# Minibinder design against a Clostridium acyltransferase

A tyrosine on an exposed β-strand is the landmark of this site, with helices and short loops lying beside it. The target is a lysophospholipid acyltransferase family protein from Clostridium, and the binder is a minibinder of 71 residues.

Target sequence: MDRMYKKIKYIMLMIMYGIYMVRWYIEALFIPIIKKRGDEALEEFKYNSILKWARFTFKIIEADLRYEGIENIPDEACLFVGNHQSMLDIPALLLGANRVVGFVAKKELLSVPIIGKWIKICNSVALDREDPRDAVRVVKEAVEILKSGKSMAIYPEGTRAKDGNIQEFKAGSLKLAIRAKVPIVPVTIDGSYKAFELNSKFEKATIKVKYGKPIYTDNLTKEEQKELSKFIHDQIKDNLDKMRSE

Starting binder sequence: MILYRMRVRDPDGRPLEVYVEIADYGFTPRALRVAAREARRLGRRNPDREVRLRVRENPDDPSELIVEPLD

The predicted pose of the binder on its target:
């Protein structure tokens, strides 16, 4: 009987989430109208709508969110660089950062109903992993987004770590921050893989997110730029190990 | 629930550990602004250099937030 109640509750929550997602898609249809009111109105609409979606998502799955280091996030546009465990990392990151954050998305995500529409609205850039030349376009577009004063996130592992362990970073992934001359904010996330990826369904989990001290890219030597990826990777690994021992 | 752990400076510039507990996801950004202001005010008097706060809605006026110490 208790298991039957939990299954019925889960189904009802998923129906509620589906209804919310449809309403969220309808909100996006208003973008052309909001845009006519000016860029400030559009950005306020995006901020409110996207963060509301993130809050609702974690409310529905009953996540226990633990944020550390939000004081480290600079006021200006920055590049968040983090390990990646779950699709939920994106809403967790932007909710803690309290801003719209675009990301580099797989091209295939543009085909996902509702989510695909919002990916472009978030100032995200789609990457065709099958075309090695597409990375040049993606870097150019991401640099322009960052220079326009909008924050972005990247997950240099290239794929989600469904067992929670950090993977090696792909080479060259930090070039966009250096080119855009924006700070890098290291982000460590743990526990989000337990909320969905571990059992392929939403489950109550504790998700820990830590924002590290910003790394300013303006005056890096060529040698410092070469070592930057390893430095960030090692910092995230150390933070992840600490989170898991607590 | 959302729990924030952050380091701020009190009005004298000294470091302070702040923990903010937020039960309702719907007011998180506003709750943080109100909590940070209260934490800075309280921090000068806390010998442990730590402030623990809970933020919740006023049940009589949901547009208002109540900030209260956890201990």
């Amino acid at each position: 009987m208790d298991r039957m109640y939990k299954k019925i509750k889960y189904i009802m929550l998923m129906i509620m989430y589906g209804i919310y997602m449809v309403r969220w898609y309808i909100e996006a249809l208003f973008i052309p109208i909001i845009k006519k009111r000016g860029d400030e109105a559009l950005e306020e609409f995006k901020y409110n709508s996207i963060l509301k979606w993130a809050r609702f998502t974690f409310k529905i799955i009953e996540a226990d969110l633990r944020y550390e280091g939000i004081e480290n996030i600079p006021d200006e546009a920055c590049l968040f660089v983090g390990n990646h465990q779950s699709m939920l990392d994106i809403p967790a990151l932007l909710l803690g950062a309290n801003r719209v954050v675009g990301f580099v998305a797989k091209k295939e995500l543009l085909s996902v109903p509702i989510i695909g529409k919002w990916i472009k609205i978030c100032n995200s850039v789609a990457l065709d992993r099958e075309d090695p030349r597409d990375a040049v376009r993606v870097v150019k577009e991401a640099v322009e987004i960052l220079k326009s004063g909008k924050s972005m996130a990247i997950y240099p592992e290239g794929t989600r770590a469904k067992d929670g362990n950090i993977q090696e970073f792909k080479a060259g992934s930090l070039k966009l921050a250096i080119r855009a001359k924006v700070p890098i904010v290291p982000v460590t996330i743990d526990g989000s893989y337990k909320a969905f990826e571990l059992n392929s369904k939403f489950e109550k989990a504790t998700i820990k997110v830590k924002y590290g001290k910003p790394i300013y890219t303006d005056n890096l030597t060529k040698e410092e730029q070469k070592e930057l990826s390893k430095f960030i990777h090692d910092q995230i690994k150390d933070n992840l190990d600490k989170m898991r021992s607590e | 629930m959302i729990l924030y752990r952050m380091r701020v400076r009190d009005p004298d510039g000294r470091p302070l550990e702040v923990y903010v507990e937020i039960a309702d996801y719907g007011f998180t950004p506003r709750a943080l602004r109100v909590a940070a202001r209260e934490a800075r005010r309280l921090g000068r008097r806390n010998p442990d250099r730590e402030v623990r706060l809970r933020v919740r809605e006023n049940p009589d006026d949901p547009s208002e937030l109540i900030v209260e110490p956890l201990d």

Every structure and every effect on binding described here is computed, not measured.

The landmark is target Y67. At the start, the binder's first strand runs alongside it, making backbone hydrogen bonds with target L65, Y67 and G69. Nearby, binder Y25 reaches from a loop to a target helix. Mutations are always in the binder, and each variant is made from the best design so far, called the template.

## 1. Positions 5, 26 and 32

The mutations are R to A at position 5, G to L at position 26 and L to Q at position 32. Binder R5 pairs its backbone with target Y67 and G69. Loop residue G26 grazes target R55, and L32, in the first helix, grazes target I70.

By prediction, these mutations may render the binder far less potent than the template, which is kept. The variant cannot be placed reliably on the target. Losing a flexible glycine or a hydrophobic helix residue could disturb the binder's shape, but no mutation can be singled out.

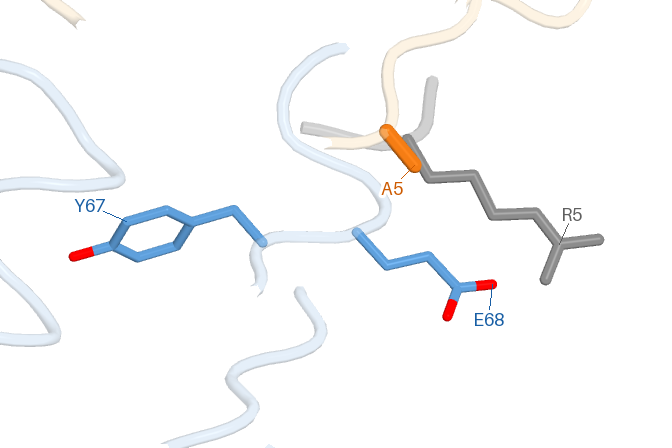
R to A at position 5, laid onto the template's pose, with the old side chain gray, the new one orange, and target Y67 and E68 blue. Here and below, any dashes link polar atoms that lie close in one sampled model; the description keeps to bonds found in a majority of the models.

## 2. Positions 3 and 32

This variant has L to F at position 3 and L to Y at position 32. Binder L3 pairs with target L65 and Y67 and leans on R66, while binder L32 lies at the fringe of target I70.

Should the pair be adopted, the target is expected to be held more weakly, so the template stays. No dependable arrangement of the complex emerges, leaving no contacts to show which ring is poorly accommodated.

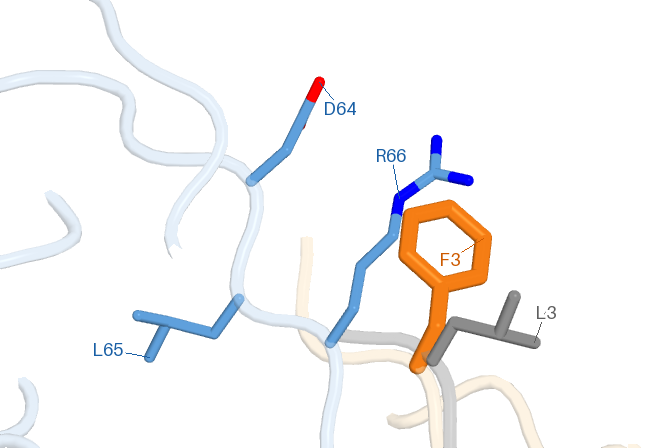
L to F at position 3, beside target D64, L65 and R66.

## 3. Positions 1 and 25

Next come M to N at position 1 and Y to V at position 25. Binder M1 pairs with the backbone of target L65. Binder Y25 lies against target R55, F58 and K59 and hydrogen-bonds to the backbone of A63.

The combination is likely a large setback for predicted binding and is dropped. The variant's position on the target is uncertain. Valine has neither tyrosine's reach nor its hydroxyl, a plausible cause, although the asparagine may contribute.

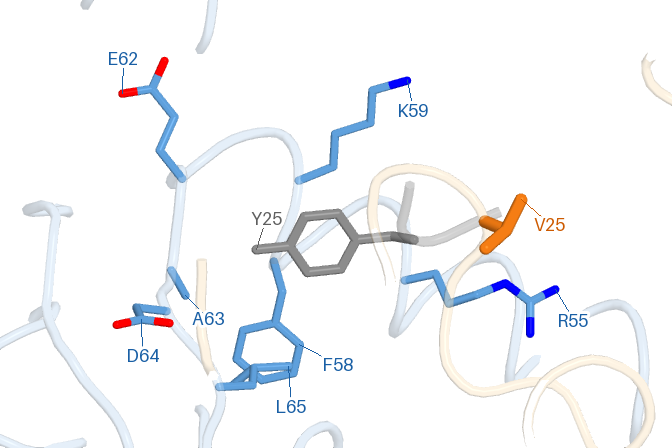
Y to V at position 25, laid onto the template's pose, near target R55, F58, K59 and A63.

## 4. Positions 5 and 6

The first strand receives R to L at position 5 and M to K at position 6. Binder R5 pairs with target Y67 and G69, and binder M6 rests on target I70.

In this variant, modelled recognition of the target is far poorer than in the template, which stands. No trustworthy complex is found. A charged lysine may suit the hydrophobic target I70 badly, though this variant alone cannot separate the mutations.

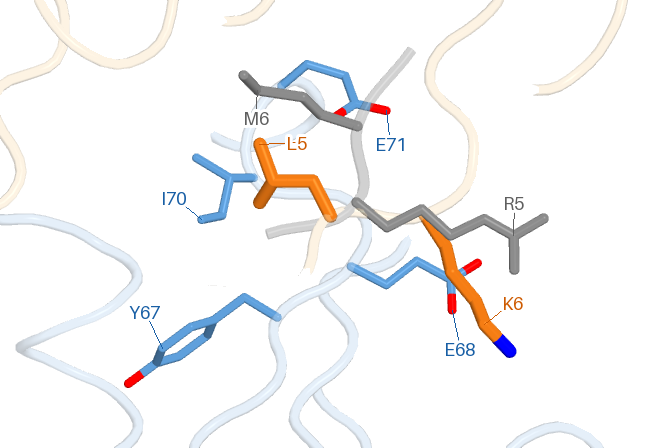
R to L at position 5 and M to K at position 6, with target Y67, E68, I70 and E71.

## 5. Positions 3 and 50

Here the mutations are L to H at position 3 and E to Q at position 50. Binder L3 lies across target R66, whereas binder E50, in the third strand, has no lasting contact with the target.

The pair may render the binder more potent in the predictions, and it enters the template. Binder H3 keeps the strand pairing and the contact with target R66, and adds a hydrogen bond to target D64. Binder Q50 stays out of contact. Elsewhere, binder Y25 trades target R55 for E62 and A63, and binder F27 meets target L95. Histidine probably suits this polar face of the target strand, although its effect is not isolated.

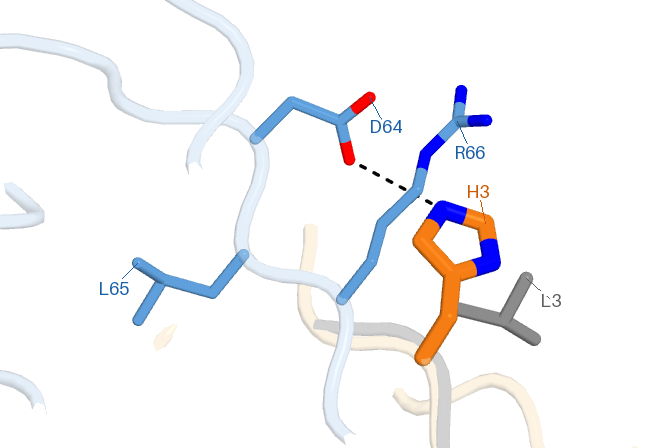
L to H at position 3, beside target D64, L65 and R66.

## 6. Positions 2 and 27

This variant carries I to E at position 2 and F to L at position 27. Binder I2 nestles against target L65 and Y67. Binder F27 contacts target R55 and L95, and its backbone hydrogen-bonds to that arginine.

Should these mutations be adopted, the target is predicted to be held far more weakly, so both are discarded. The binder docks differently: its E2 forms a salt bridge with target K59, and its L27 has no stable partner. A carboxylate presumably fits the hydrophobic patch poorly, and the new ion pair does not appear to compensate.

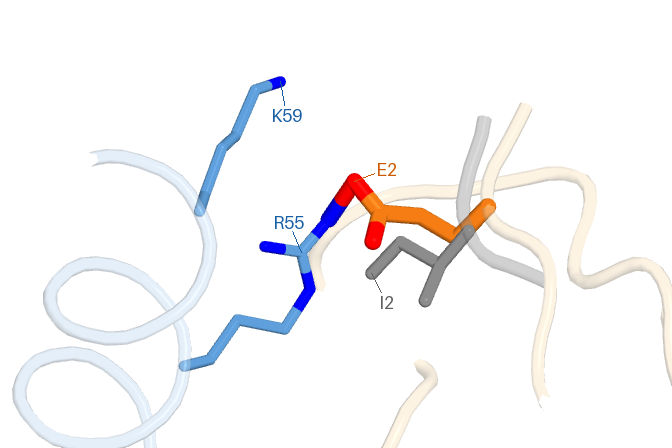
I to E at position 2, with the old binder laid onto the new pose, near target R55 and K59.

## 7. Positions 4, 5 and 29

The mutations are Y to F at position 4, R to L at position 5 and P to Y at position 29. Binder Y4 touches target Y67 and I70, binder R5 lies along target E68, and binder P29 meets target N98.

The set is likely an improvement in computed binding and becomes the template. Each new residue keeps its predecessor's contacts. Binder R7 gains a salt bridge with target E68, while binder Y25 eases off target E62 and A63 and binder F27 leaves target L95. Phenylalanine may suit the hydrophobic patch, but the credit cannot be divided. Since leucine is acceptable at position 5 here, the lysine becomes the likelier problem in variant 4.

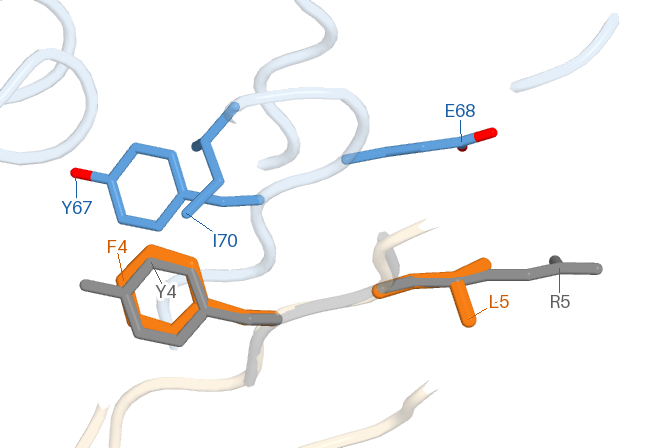
R to L at position 5 and Y to F at position 4, with target Y67, E68 and I70.

## 8. Positions 29 and 32

The first helix receives Y to M at position 29 and L to E at position 32. Binder Y29 sits against target N98, and binder L32 now rests on target I70.

In this variant, predicted recognition is much poorer, and the template is unchanged. Binder M29 touches target I70 and N98, and binder E32 still reaches I70. Contact survives, so the likely cost is chemical: a charge now lies against a hydrophobic side chain.

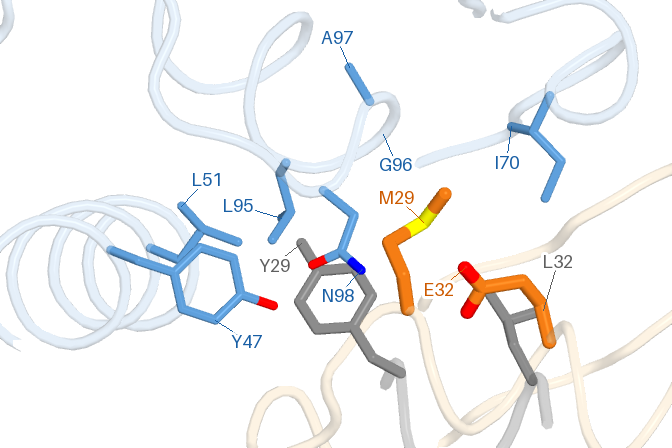
Y to M at position 29 and L to E at position 32, near target Y47, I70, L95 and N98.

## 9. Positions 2 and 25

Next are I to W at position 2 and Y to I at position 25. Binder I2 touches target L65 and Y67. Binder Y25 contacts target R55, F58, K59 and L65 and bonds to the backbone of A63.

These mutations may render the binder far less potent, as modelled, and are not kept. Binder W2 retains the old contacts and adds target L95, but binder I25 only brushes target R55 and K59. Losing the tyrosine's ring and hydrogen bond is the simplest explanation, though tryptophan's bulk may also matter.

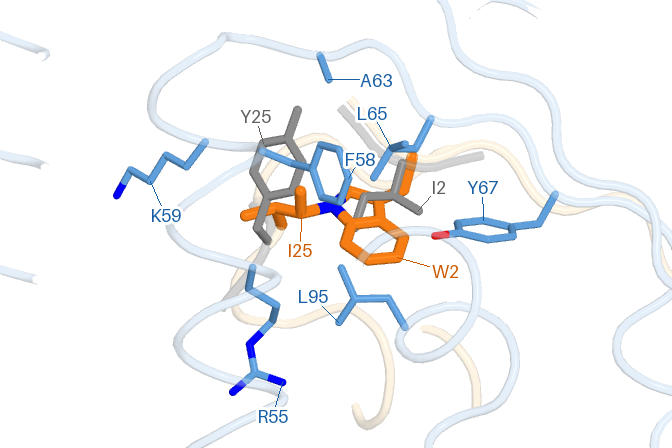
Y to I at position 25 and I to W at position 2, with target R55, K59, L65, Y67 and L95.

## 10. Positions 25 and 29

This variant combines Y to D at position 25 with Y to G at position 29. The first tyrosine spans the target helix and the A63 backbone, and the second touches target N98.

Should both be adopted, the expected hold on the target is weaker, so the template remains. Binder D25 forms a salt bridge with target K59, and binder G29 scarcely reaches target Y47 and N98. Binder D24 also meets target K59, and binder F27 settles on target R55 and L95. These gains probably fail to replace the broad contact of binder Y25.

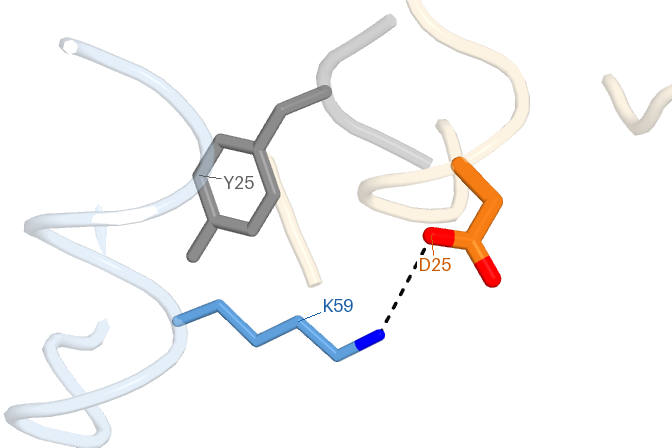
Y to D at position 25, with the old binder laid onto the new pose, beside target K59.

## 11. Positions 5 and 25

Now L to P at position 5 accompanies Y to D at position 25. Binder L5 pairs with target Y67 and G69 and leans on E68, while binder Y25 lies on the target helix.

This is likely a severe setback for predicted binding and is set aside. No credible placement is obtained. Proline lacks the backbone NH used in strand pairing, so the variant may weaken the strand and loop contacts together.

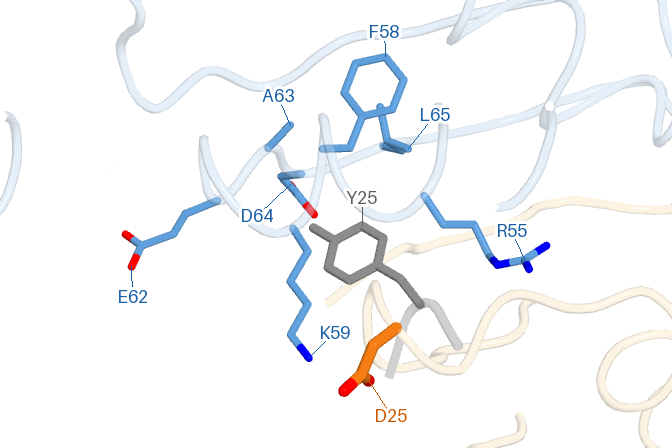
Y to D at position 25, laid onto the template's pose, near target R55, F58, K59, A63 and L65.

## 12. Positions 23 and 27

The loop receives A to P at position 23 and F to H at position 27. Neither old residue has a persistent target contact in the template.

In this variant, computed recognition is improved, and both mutations are carried forward. Neither new residue makes a steady contact either, and binder L32 loses its contact with target I70. The contacts do not explain the gain. Proline might stiffen the loop, and histidine might tolerate solvent better than phenylalanine.

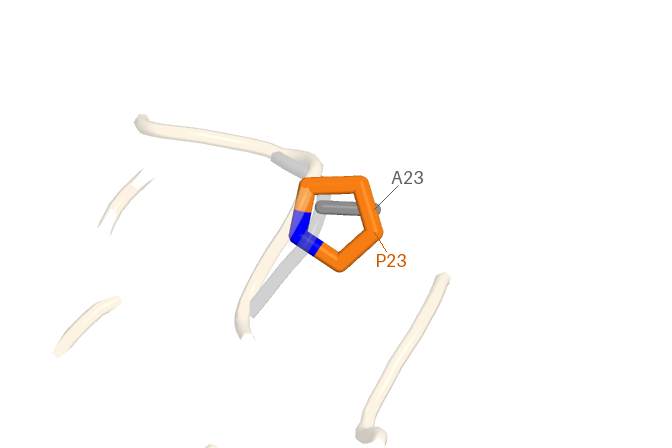
A to P at position 23, with no target residue near enough to be drawn.

## 13. Positions 4, 5 and 7

The mutations are F to Y at position 4, L to V at position 5 and R to Q at position 7. Binder F4 touches target Y67 and I70, and binder L5 touches target E68. Binder R7 forms a salt bridge with that glutamate and a backbone hydrogen bond to target E71.

By prediction, the set may render the binder less potent, and it is not adopted. Binder Y4 keeps the same neighbours, and the backbone bonds persist. Binder Q7 leans on target E71, but neither it nor V5 engages target E68. Leaving that glutamate unattended may account for the decline, as may the restored hydroxyl.

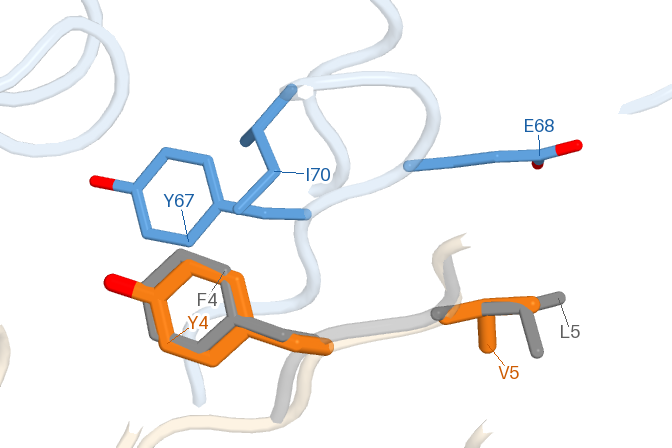
L to V at position 5 and F to Y at position 4, with target Y67, E68 and I70.

## 14. Positions 26 and 28

This variant has G to Q at position 26 and T to Q at position 28. Both old residues make only glancing contact with target R55.

Should the glutamines be adopted, the target is predicted to be held more weakly, so they are left out. Binder Q26 skims target R55 and K59, binder Q28 touches target L95 and bonds to its backbone, and binder Y25 regains target R55. These added contacts do not explain the loss. The loop may need glycine's conformational freedom.

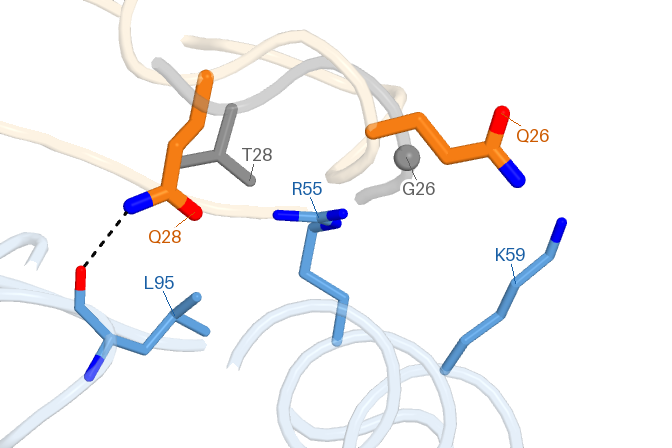
T to Q at position 28 and G to Q at position 26, near target R55, K59 and L95.

## 15. Positions 5 and 29

Here L to I at position 5 joins Y to N at position 29. Binder L5 pairs with target Y67 and G69 and touches E68, and binder Y29 rests on target N98.

The pair is likely a setback for modelled binding, and the template stays. Binder I5 keeps only the pairing with target Y67. Binder N29 adds a hydrogen bond to target N98, and binder L32 returns to target I70. Like valine, isoleucine loses target E68, suggesting that β-branched side chains fit here less well than leucine.

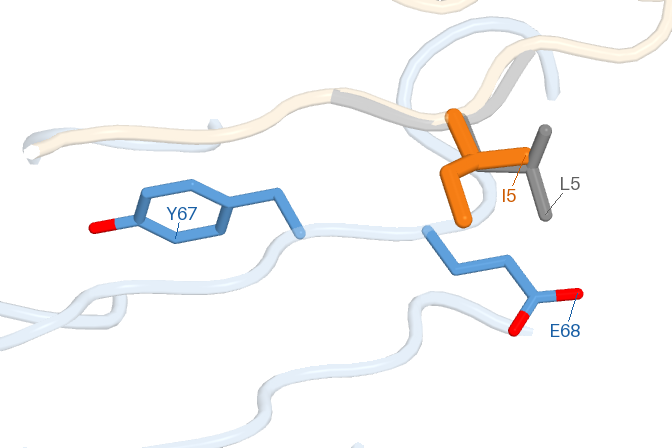
L to I at position 5, beside target Y67 and E68.

## 16. Positions 7 and 29

The mutations are R to G at position 7 and Y to G at position 29. Binder R7 has its salt bridge with target E68 and backbone bond to E71, while binder Y29 contacts target N98.

In this variant, predicted recognition is improved, making it the template. Binder G7 retains the bond to target E71, and binder G29 only grazes target Y47 and N98. The salt bridge goes, as does the bond between binder L5 and target G69. However, binder H27 now lies against target Y47 and R55, and binder T28 against target L95. Removing bulk may let this segment settle closer. Glycine at position 29 also appears in variant 10, which points to the aspartate as the trouble there.

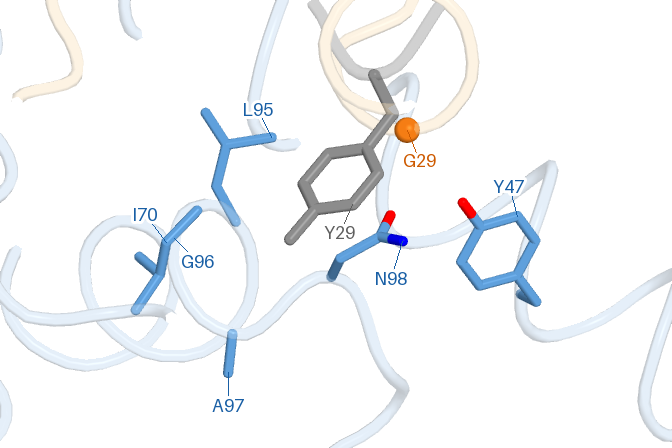
Y to G at position 29, near target Y47, I70, L95 and N98.

## 17. Positions 1 and 27

This variant carries M to V at position 1 and H to E at position 27. Binder M1 pairs with the backbone of target A63 and L65, and binder H27 touches target Y47 and R55.

These mutations may render the binder far less potent, as computed, and are dropped. Binder V1 loses the pairing, and binder E27 hardly reaches target N48 and R55. Binder Y25 also lets go of target F58, K59 and A63, although binder L5 regains target G69 and binder D24 meets target K59. The strand tip and loop seem to loosen together, and either mutation could be responsible.

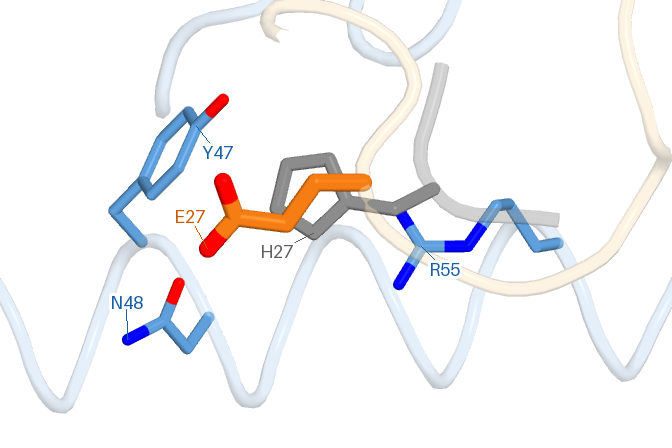
H to E at position 27, with target Y47, N48 and R55.

## 18. Positions 4 and 25

The mutations are F to P at position 4 and Y to D at position 25. Binder F4 covers target Y67 and I70, while binder Y25 touches target F58 and K59 and bonds to A63.

Should they be adopted, the target is expected to be held far more weakly, so the template is retained. The complex has no well-defined arrangement. Proline probably distorts the pairing strand, and both aromatic contacts are removed at once.

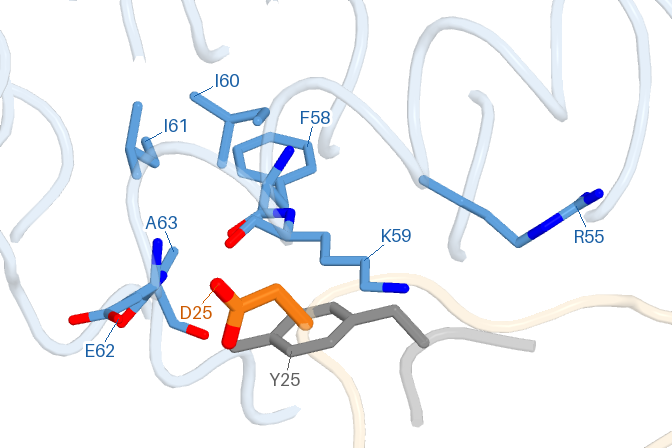
Y to D at position 25, laid onto the template's pose, near target R55, F58, K59 and A63.

## The best design and what the target favors

Variant 16 is the best design, with predicted binding far better than that of the start. It carries H3, F4, L5, G7, P23, H27, G29 and Q50, and its interface is modelled with confidence.

Final binder sequence: MIHFLMGVRDPDGRPLEVYVEIPDYGHTGRALRVAAREARRLGRRNPDRQVRLRVRENPDDPSELIVEPLD

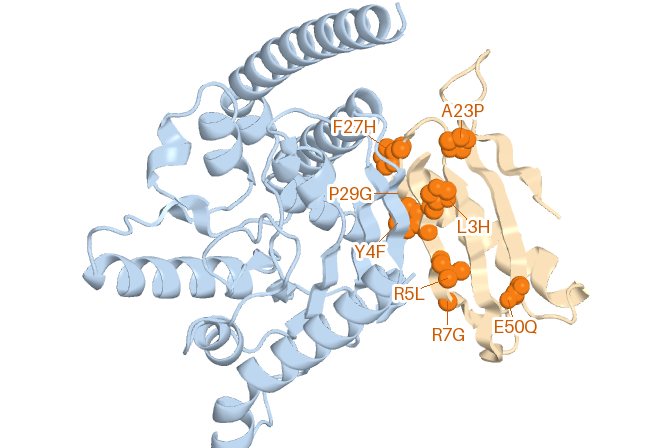
The final complex, with the target pale blue, the binder pale orange, and side chains that differ from the start as orange spheres.

The predictions favor a binder strand, positions 1 to 7, whose backbone pairs with target A63, L65 and Y67. One face is hydrophobic, with binder I2, F4 and M6 covering target L65, Y67 and I70, helped by binder L32. On the other face, the favored residues are histidine at position 3, bonding to target D64, and leucine at position 5, reaching target E68.

Beyond the strand, they favor tyrosine at position 25, which lies on target F58 and K59 and bonds to A63. Every variant replacing it fares worse. Glycines at positions 26 and 29 accompany the best fit, in which binder H27 and T28 reach target Y47, R55 and L95.

Because the mutations come in groups, these preferences are inferences. The predictions argue against charges at positions 2, 6 and 32, proline in the pairing strand, β-branching at position 5, and trading a well-seated hydrophobic or aromatic side chain for a salt bridge with target K59.